User: What is the target, and where does the binder sit on it?

The target sequence: MKAVVRIKDIASTPNKTGILPVSPATVWRWVRDGKFPQPFKLSAGVTAWHAADIEQFIAASSAASA

The starting nanobody sequence: EVQLVESGGGLVQPGGSLRLSCAASGFTFSDSIMSWVRQAPGKGLEWVSYILPNDGYSNYADSVKGRFTISRDNSKNTLYLQMNSLRAEDTASYYCARLDFGDGISVVWGQGTLVTVSS

Predicted complex (target, then binder):
């Protein structure tokens, strides 16, 4: 996994599978709702995430209490 | 109905090895993020490892890196955990977990398989 990832790396579309089996719209909804790591600006007009935050998100989700 | 059935647990001496299996049904296994979590007696759940569906990218908790290997066989709908160099602190019930990405994020666990590492 690259150290910095973008929405096209994280989300999936019918033509391309990303890290998570969810649409870009779902990822942005999760960010809005506080349910996903917050992105940062890599540069003007470019939004990204640290890969470590995505990995921690997956790990934490796996062990969340029922 | 989603079903996850773990097996392969047992009693093993320190330094030994075990291979856990998780038979999955009721969902598209090849598209799912799968994980192993464990619960030591009297403790909370601890994440052990996950594996991504597409490229097989995997990651591990620091406590097991270099000793445990997660893998999957999509043709058999089966998740594996190879555990080497086992230690007493690895004693736990081990659960196979599937992350479900419906409207929210939820997890389905199996019933677990007990691993006891003792002399």
């Amino acid at each position: 996994m690259k150290a910095v990832v973008r929405i096209k790396d994280i989300a999936s579309t019918p033509n391309k599978t990303g890290i998570l089996p969810v649409s870009p719209a779902t990822v942005w909804r999760w960010v809005r709702d506080g349910k996903f790591p917050q992105p940062f600006k890599l540069s003007a007009g470019v939004t990204a995430w640290h890969a470590a935050d995505i990995e921690q998100f997956i790990a934490a989700s796996s062990a969340a209490s029922a | 109905e989603v079903q996850l059935v773990e097996s392969g647990g047992g009693l093993v001496q320190p330094g030994g090895s075990l291979r856990l299996s998780c038979a999955a049904s009721g969902f598209t296994f090849s598209d799912s993020i799968m994980s192993w979590v464990r619960q030591a007696p009297g403790k909370g759940l601890e994440w052990v490892s996950y594996i991504l569906p597409n490229d097989g990218y995997s990651n591990y908790a620091d406590s097991v890196k270099g000793r445990f290997t997660i893998s999957r066989d999509n043709s058999k709908n089966t998740l594996y955990l190879q555990m080497n160099s086992l230690r007493a602190e690895d004693t736990a019930s081990y659960y196979c977990a599937r992350l479900d990405f419906g409207d929210g994020i939820s997890v389905v666990w199996g019933q677990g398989t007990l691993v006891t590492v003792s002399s």

Advisor: The target is an AlpA family phage regulatory protein from Burkholderiales. The site spans its last helix and tail, from Glu55 to Ala66, along with Met1, the Thr17 to Val22 loop and Trp30. The nanobody meets it with all three CDRs and some framework. Every change is to the nanobody, which is numbered sequentially rather than by an antibody scheme. All structures and outcomes here are computed predictions, untested by experiment.

User: Take the starting design as the reference, meaning the best so far. With glutamate in place of Ile33 and arginine in place of Tyr57, would binding stay the same?

Advisor: No, it is predicted to fall sharply. In the reference, Ile33 of CDR1 grazes the target's Ile19, Leu20, Pro21 and Ile58, while Tyr57 of CDR2 lies against Met1 and hydrogen-bonds to Glu55. The variant cannot be placed reliably, but a charge beside that hydrophobic patch is plausibly costly.

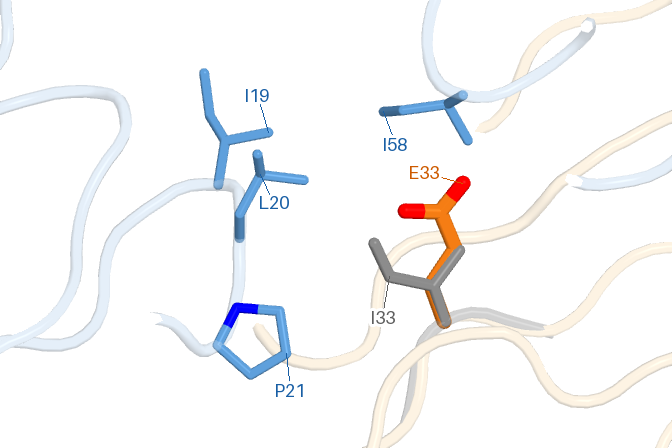
Glutamate (orange) in place of Ile33 (gray), overlaid on the reference pose, with target Ile19, Leu20, Pro21 and Ile58 in blue. These views use one predicted model apiece and draw its polar contacts as dashes; the text goes by what most predictions agree on, which may be fewer bonds.

User: Do threonine in place of Ile33, phenylalanine in place of Leu52, valine in place of Leu99 and glutamate in place of Asp103 gain affinity?

Advisor: No, predicted affinity drops greatly. Leu99 of CDR3 normally rests on the target's Ser62, while Leu52 brushes Met1, Ile19 and Ile58, and Asp103 skims Arg29 and Trp30. The new arrangement is uncertain, and no single change can be blamed.

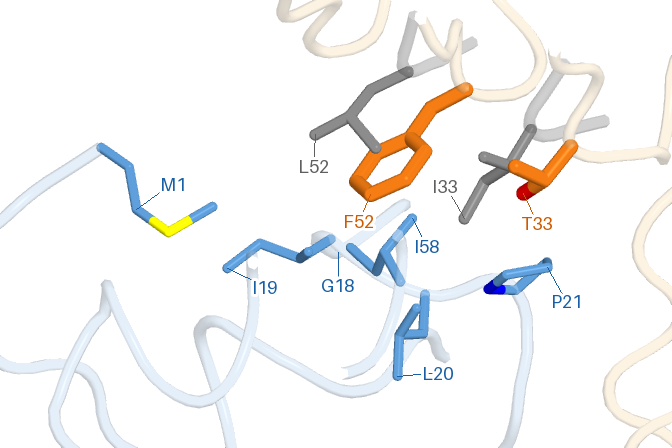
Phenylalanine in place of Leu52 and threonine in place of Ile33, with target Met1, Ile19, Pro21 and Ile58.

User: Are glycine in place of Asp55, threonine in place of Ser58, proline in place of Asp103 and leucine in place of Ile105 expected to increase affinity?

Advisor: No, a decrease is expected. The binder's Asp55 and Ser58 have no lasting contacts, whereas Ile105 of CDR3 sits against the target's Trp30 and Phe57. Altered loop shapes might matter, but there is no dependable structure to check.

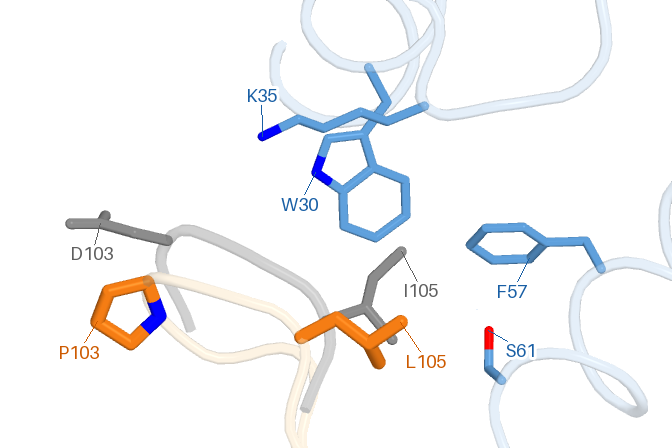
Leucine in place of Ile105 and proline in place of Asp103, with target Trp30, Lys35 and Phe57.

User: With alanine in place of Ser35, histidine in place of Tyr50, leucine in place of Phe101 and asparagine in place of Ile105, would binding hold steady?

Advisor: No, a large loss is predicted, with no trustworthy pose. In the reference, Ser35 hydrogen-bonds to the target's Ser62, Tyr50 covers Glu55 and Ile58, and Phe101 nestles among Leu20, Pro21, Val22 and Trp30. Giving up that bond and so much nonpolar surface probably hurts.

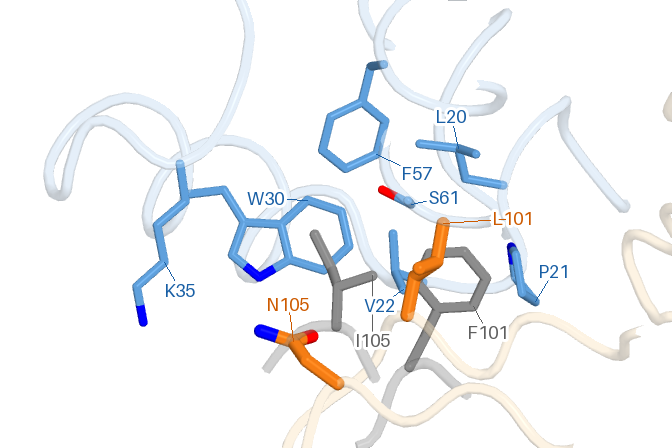
Leucine in place of Phe101 and asparagine in place of Ile105, with target Leu20, Pro21, Val22, Trp30 and Phe57.

User: Do methionine in place of Leu99 and lysine in place of Asp103 bring a gain?

Advisor: No, predicted affinity is about the same, so the reference stays. Met99 leans on the target's Ser61 instead of Ser62, and the binder's Asn54 loses its hydrogen bond to the backbone of Gly18. Lys103 makes no lasting contact, which may be why the charge reversal is tolerated.

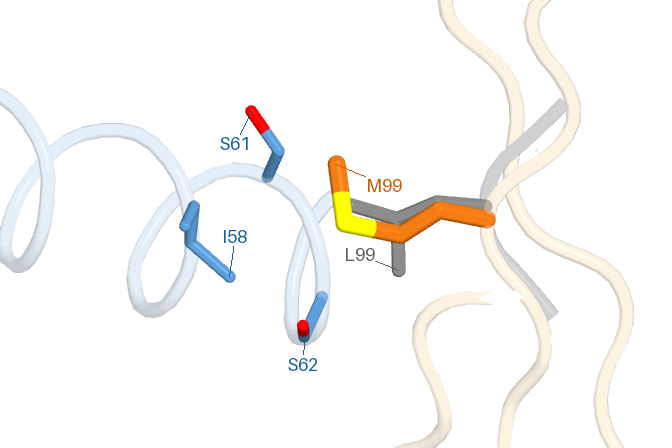
Methionine in place of Leu99, with target Ile58, Ser61 and Ser62.

User: Should proline in place of Ser35 and alanine in place of Leu99 raise affinity?

Advisor: No, a steep decrease is expected. Both original residues meet the target's Ser62. The variant's placement is unresolved, but proline lacks serine's hydroxyl and could distort the strand, while alanine may leave a gap against the helix.

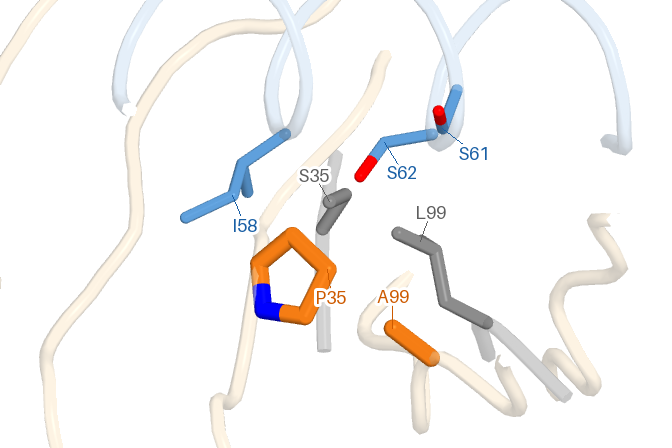
Alanine in place of Leu99 and proline in place of Ser35, with target Ile58, Ser61 and Ser62.

User: Would binding be unchanged with leucine in place of Asn59, glycine in place of Ala97, and isoleucine in place of both Leu99 and Val107?

Advisor: No, modelled binding is much weaker. Leucine cannot reproduce Asn59's hydrogen bond to the target's Glu55, and the other positions cluster around its Ser62. Either region could be responsible, since no reliable pose emerges.

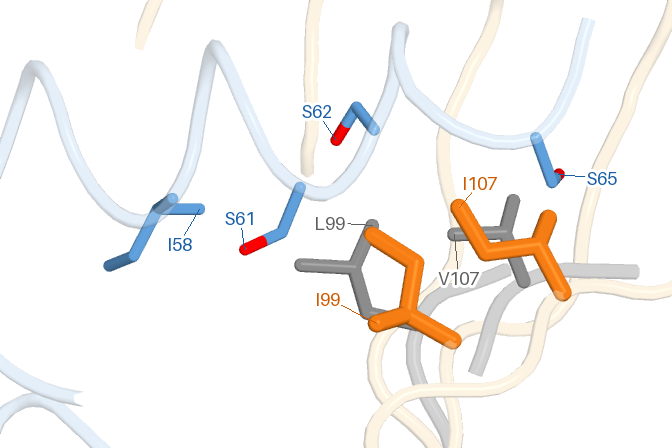
Isoleucine in place of Val107 and Leu99, with target Ile58, Ser61, Ser62 and Ser65.

User: Is arginine in place of Asn59, with phenylalanine in place of Leu99, a gain-of-affinity pair?

Advisor: No, it greatly reduces predicted affinity. The original residues fit against the target's helix at Glu55 and Ser62. Both replacements are bulkier, so crowding is a reasonable guess, though their contacts cannot be established.

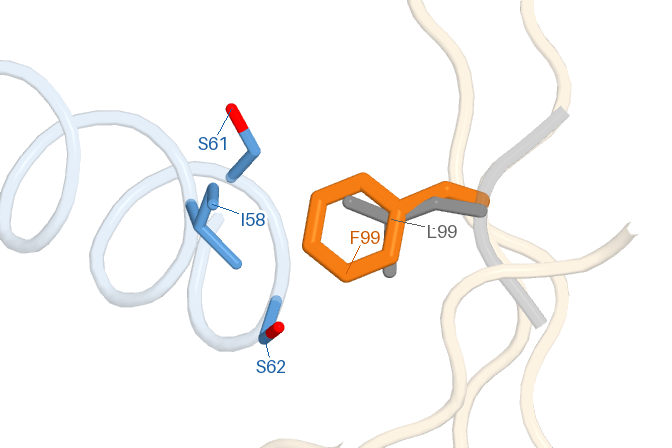
Phenylalanine in place of Leu99, with target Ile58, Ser61 and Ser62.

User: Are proline in place of Ile105 and alanine in place of Val107 expected to increase affinity?

Advisor: Yes, an increase is expected, and this becomes the reference. Pro105 still sits against the target's Trp30 and Phe57. Ala107 stays on Ser62 and adds a backbone-to-backbone hydrogen bond with Ala64. The binder's Leu99 now reaches Ile58 and its Phe101 reaches Phe57, though Val37 leaves Ala63. A stiffer, less bulky CDR3 may settle closer to the helix.

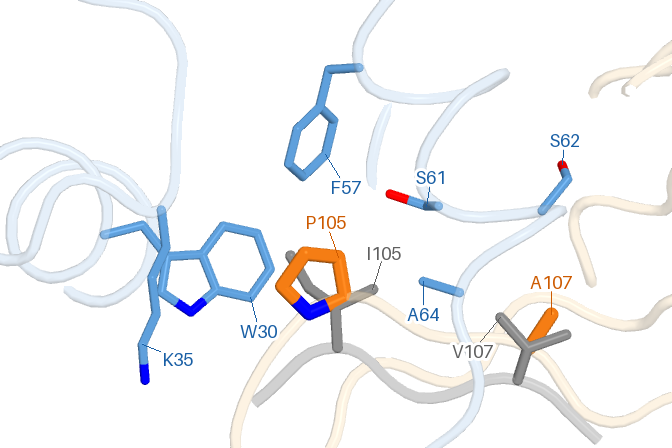
Proline in place of Ile105 and alanine in place of Val107, with target Trp30, Phe57, Ser62 and Ala64.

User: If leucine in place of Ile33 and glutamine in place of Asn54 were the only differences from this reference, would binding stay the same?

Advisor: No, it is predicted to weaken greatly. Leu33 settles on the target's Ile58 but gives up light contact with Ile19, Leu20 and Pro21. Gln54 keeps Thr17 and adds Gly18. Meanwhile the binder's Tyr57 loses its packing against Glu55, and Leu99 leaves Ile58, suggesting a poorer fit along the helix.

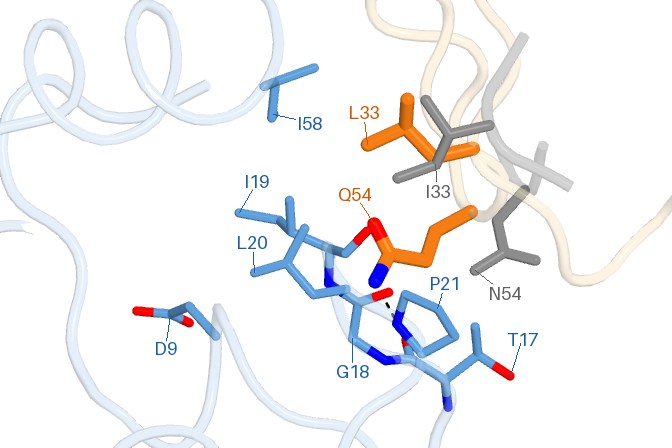
Glutamine in place of Asn54 and leucine in place of Ile33, with target Thr17 to Pro21 and Ile58.

User: Do threonine in place of Asn54, glutamate in place of Asp100, proline in place of Asp103 and histidine in place of Ser106 gain affinity?

Advisor: Yes, predicted affinity improves, and all four enter the reference. Thr54 keeps the target's Thr17, His106 keeps Ser65 and Ala66, and position 100 still has no stable partner. Pro103 trades a backbone hydrogen bond to the target's Lys35 for a glancing touch on Trp30. The binder's Phe101 gains Leu20 and loses Phe57. These shifts do not clearly explain the improvement.

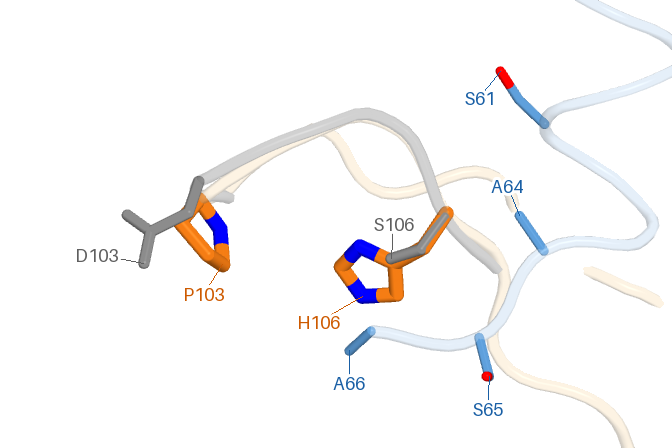
Histidine in place of Ser106 and proline in place of Asp103, with target Ser61, Ala64, Ser65 and Ala66.

User: Should glutamine in place of Thr54 and threonine in place of Pro105 increase affinity?

Advisor: No, little difference is expected, and neither is kept. Gln54 still meets the target's Thr17. Thr105 holds Phe57 and swaps Trp30 for Ser61, while the binder's backbone at Gly102 and Pro103 hydrogen-bonds to Trp30, perhaps compensating. Tolerance of Gln54 here hints that Leu33 is the problem in their joint trial, although the backgrounds differ.

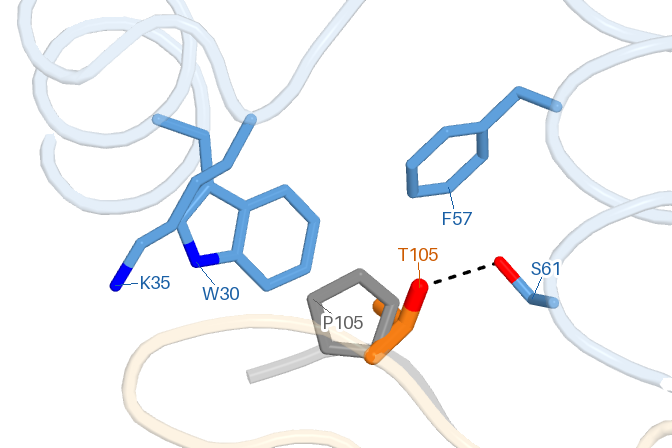
Threonine in place of Pro105, with target Trp30, Phe57 and Ser61.

User: With methionine in place of Leu52 and valine in place of Ala107, would binding remain the same?

Advisor: No, a large decrease is predicted. Met52 preserves contact with the target's Ile19. Val107 still touches Ser62 but lacks alanine's backbone hydrogen bonds with Ser61 and Ala64. The binder also loses Tyr50's hydrogen bond to Glu55 and Leu99's contact with Ser62. The branched valine may hold the backbones apart, though Met52 could contribute.

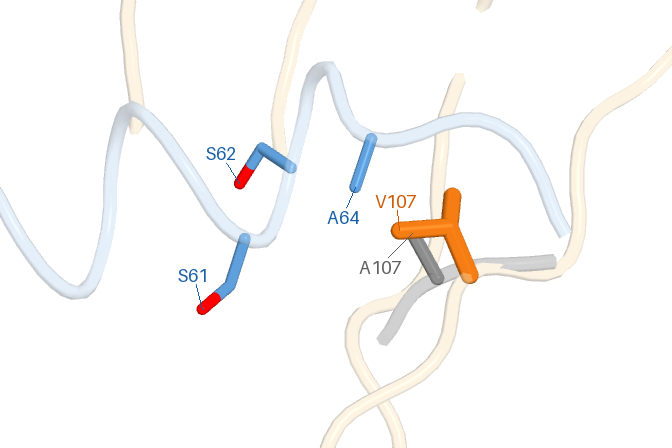
Valine in place of Ala107, with target Ser61, Ser62 and Ala64.

User: Do isoleucine in place of Leu52 and threonine in place of Ala107 bring a gain?

Advisor: No, computed affinity is far lower. Ile52 stays on the target's Ile19. Thr107 hydrogen-bonds to the backbone of Ser61 and Ser62, but the backbone-to-backbone pairing disappears again, as do the same Tyr50 and Leu99 interactions. This fits a need for a small residue at 107, although both trials also alter Leu52.

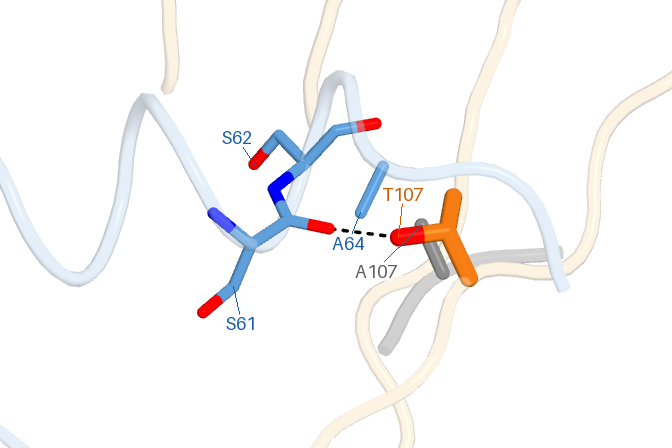
Threonine in place of Ala107, with target Ser61, Ser62 and Ala64.

User: Are histidine in place of Ser35 and glutamine in place of Gly104 expected to raise affinity?

Advisor: No, a large drop is expected, and the binding geometry is uncertain. Histidine may be too big for the spot where Ser35 bonds to the target's Ser62. Gly104 only skims the target's Trp30, but a side chain there could strain CDR3.

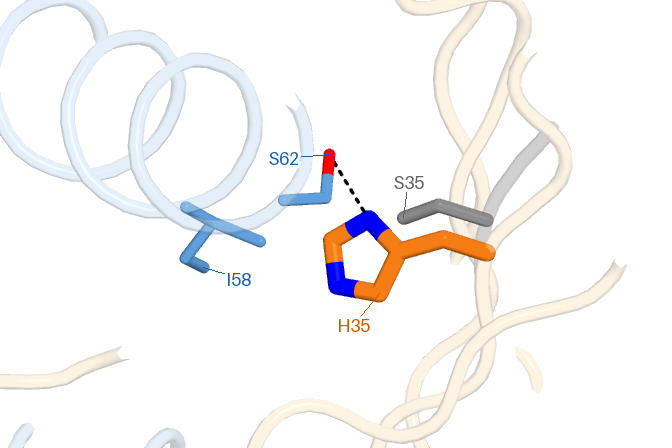
Histidine in place of Ser35, with target Ile58 and Ser62.

User: Would binding hold steady with asparagine in place of both Ala97 and His106?

Advisor: No, it is predicted to fall steeply. Asn106 lets go of the target's Ser65 and Ala66. Asn97, like alanine, only grazes Ser62, but the binder loses its hydrogen bonds from Ser35 to Ser62 and Tyr50 to Glu55, and Pro105 leaves Trp30. The disturbance seems to spread, outweighing some new contacts elsewhere.

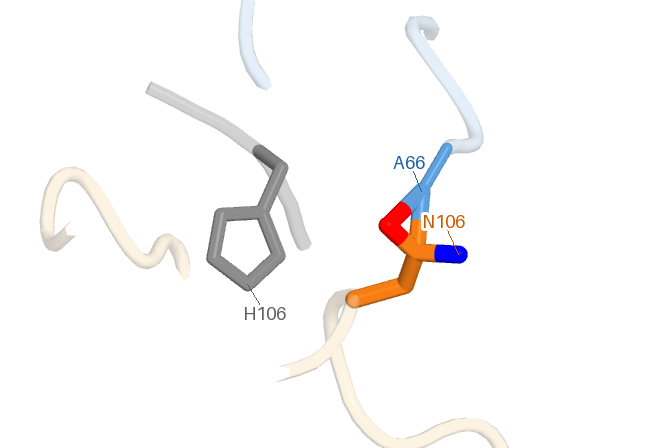
Asparagine in place of His106, with target Ala66 and the reference binder overlaid on the new pose.

User: Do valine in place of Ser35, alanine in place of Leu52, leucine in place of Gly104 and aspartate in place of Ala107 gain affinity?

Advisor: No, predicted affinity is much reduced, with no convincing placement. Valine cannot make serine's bond to the target's Ser62, alanine may fall short of Ile19, and aspartate puts a charge where the backbones pair. Any of these, or the lost glycine, could matter.

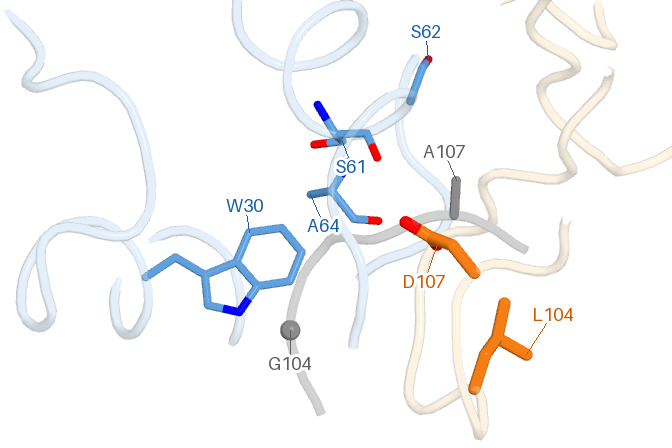
Aspartate in place of Ala107 and leucine in place of Gly104, overlaid on the reference pose, with target Trp30, Ser61, Ser62 and Ala64.

User: Are phenylalanine in place of Tyr50 and arginine in place of Gly102 expected to increase affinity?

Advisor: Yes, an increase is expected, and both are kept. Phe50 still covers the target's Glu55 and Ile58 without tyrosine's hydrogen bond to Glu55, suggesting that the ring matters more than the hydroxyl. Arg102, like glycine, has no persistent contact, so the source of the gain is unclear.

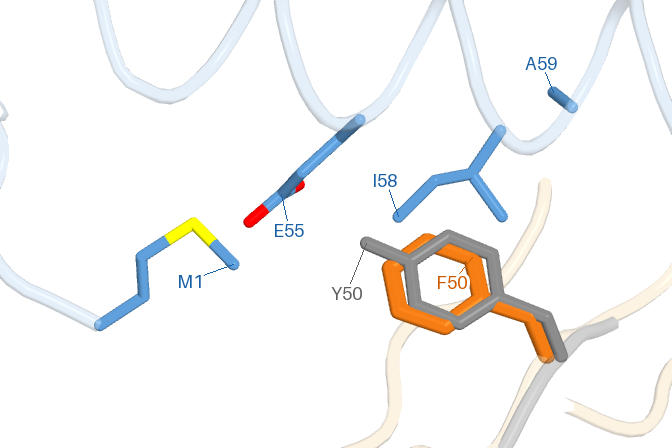
Phenylalanine in place of Tyr50, with target Met1, Glu55, Ile58 and Ala59.

User: Which design is best overall?

Advisor: The latest reference, predicted to bind far better than the start, with a confidently modelled interface. It carries Phe50, Thr54, Glu100, Arg102, Pro103, Pro105, His106 and Ala107.

Its sequence: EVQLVESGGGLVQPGGSLRLSCAASGFTFSDSIMSWVRQAPGKGLEWVSFILPTDGYSNYADSVKGRFTISRDNSKNTLYLQMNSLRAEDTASYYCARLEFRPGPHAVWGQGTLVTVSS

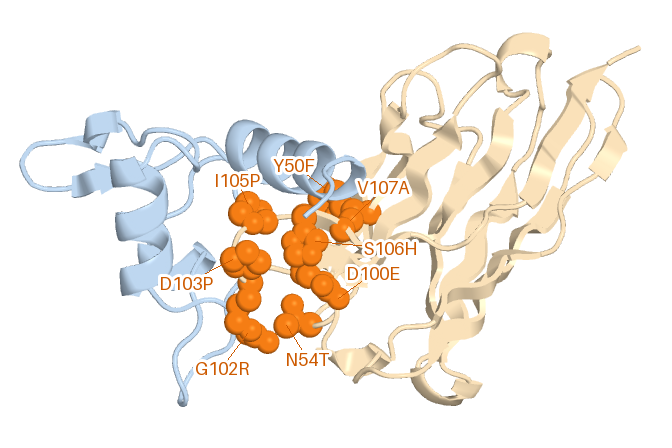
The final complex, with the target pale blue, the binder pale orange and side chains that differ from the start as orange spheres.

User: What does this target want from a binder?

Advisor: The predictions favor a close fit around the target's Ser62: a small hydrogen-bonding Ser35, an aliphatic Leu99 (methionine appears tolerated), framework Trp109 bonding to the backbone, and a small Ala107 whose backbone pairs with Ser61 and Ala64.

Along the helix, they favor the binder's aromatic Phe50, with Tyr57 and Asn59 hydrogen-bonding to the target's Glu55. Nonpolar side chains suit the hydrophobic surface: Leu52 on the target's Ile19, Phe101 between its loop and Trp30, and Pro105 on Trp30 and Phe57. The binder's His106 covers the tail, while positions 54 and 103 accept varied residues.

They disfavor replacing the binder's Ile33 or Ser35, putting anything larger than alanine at 107, and using small, beta-branched or aromatic residues at 99. Every trial combines changes, so each of these preferences remains an inference.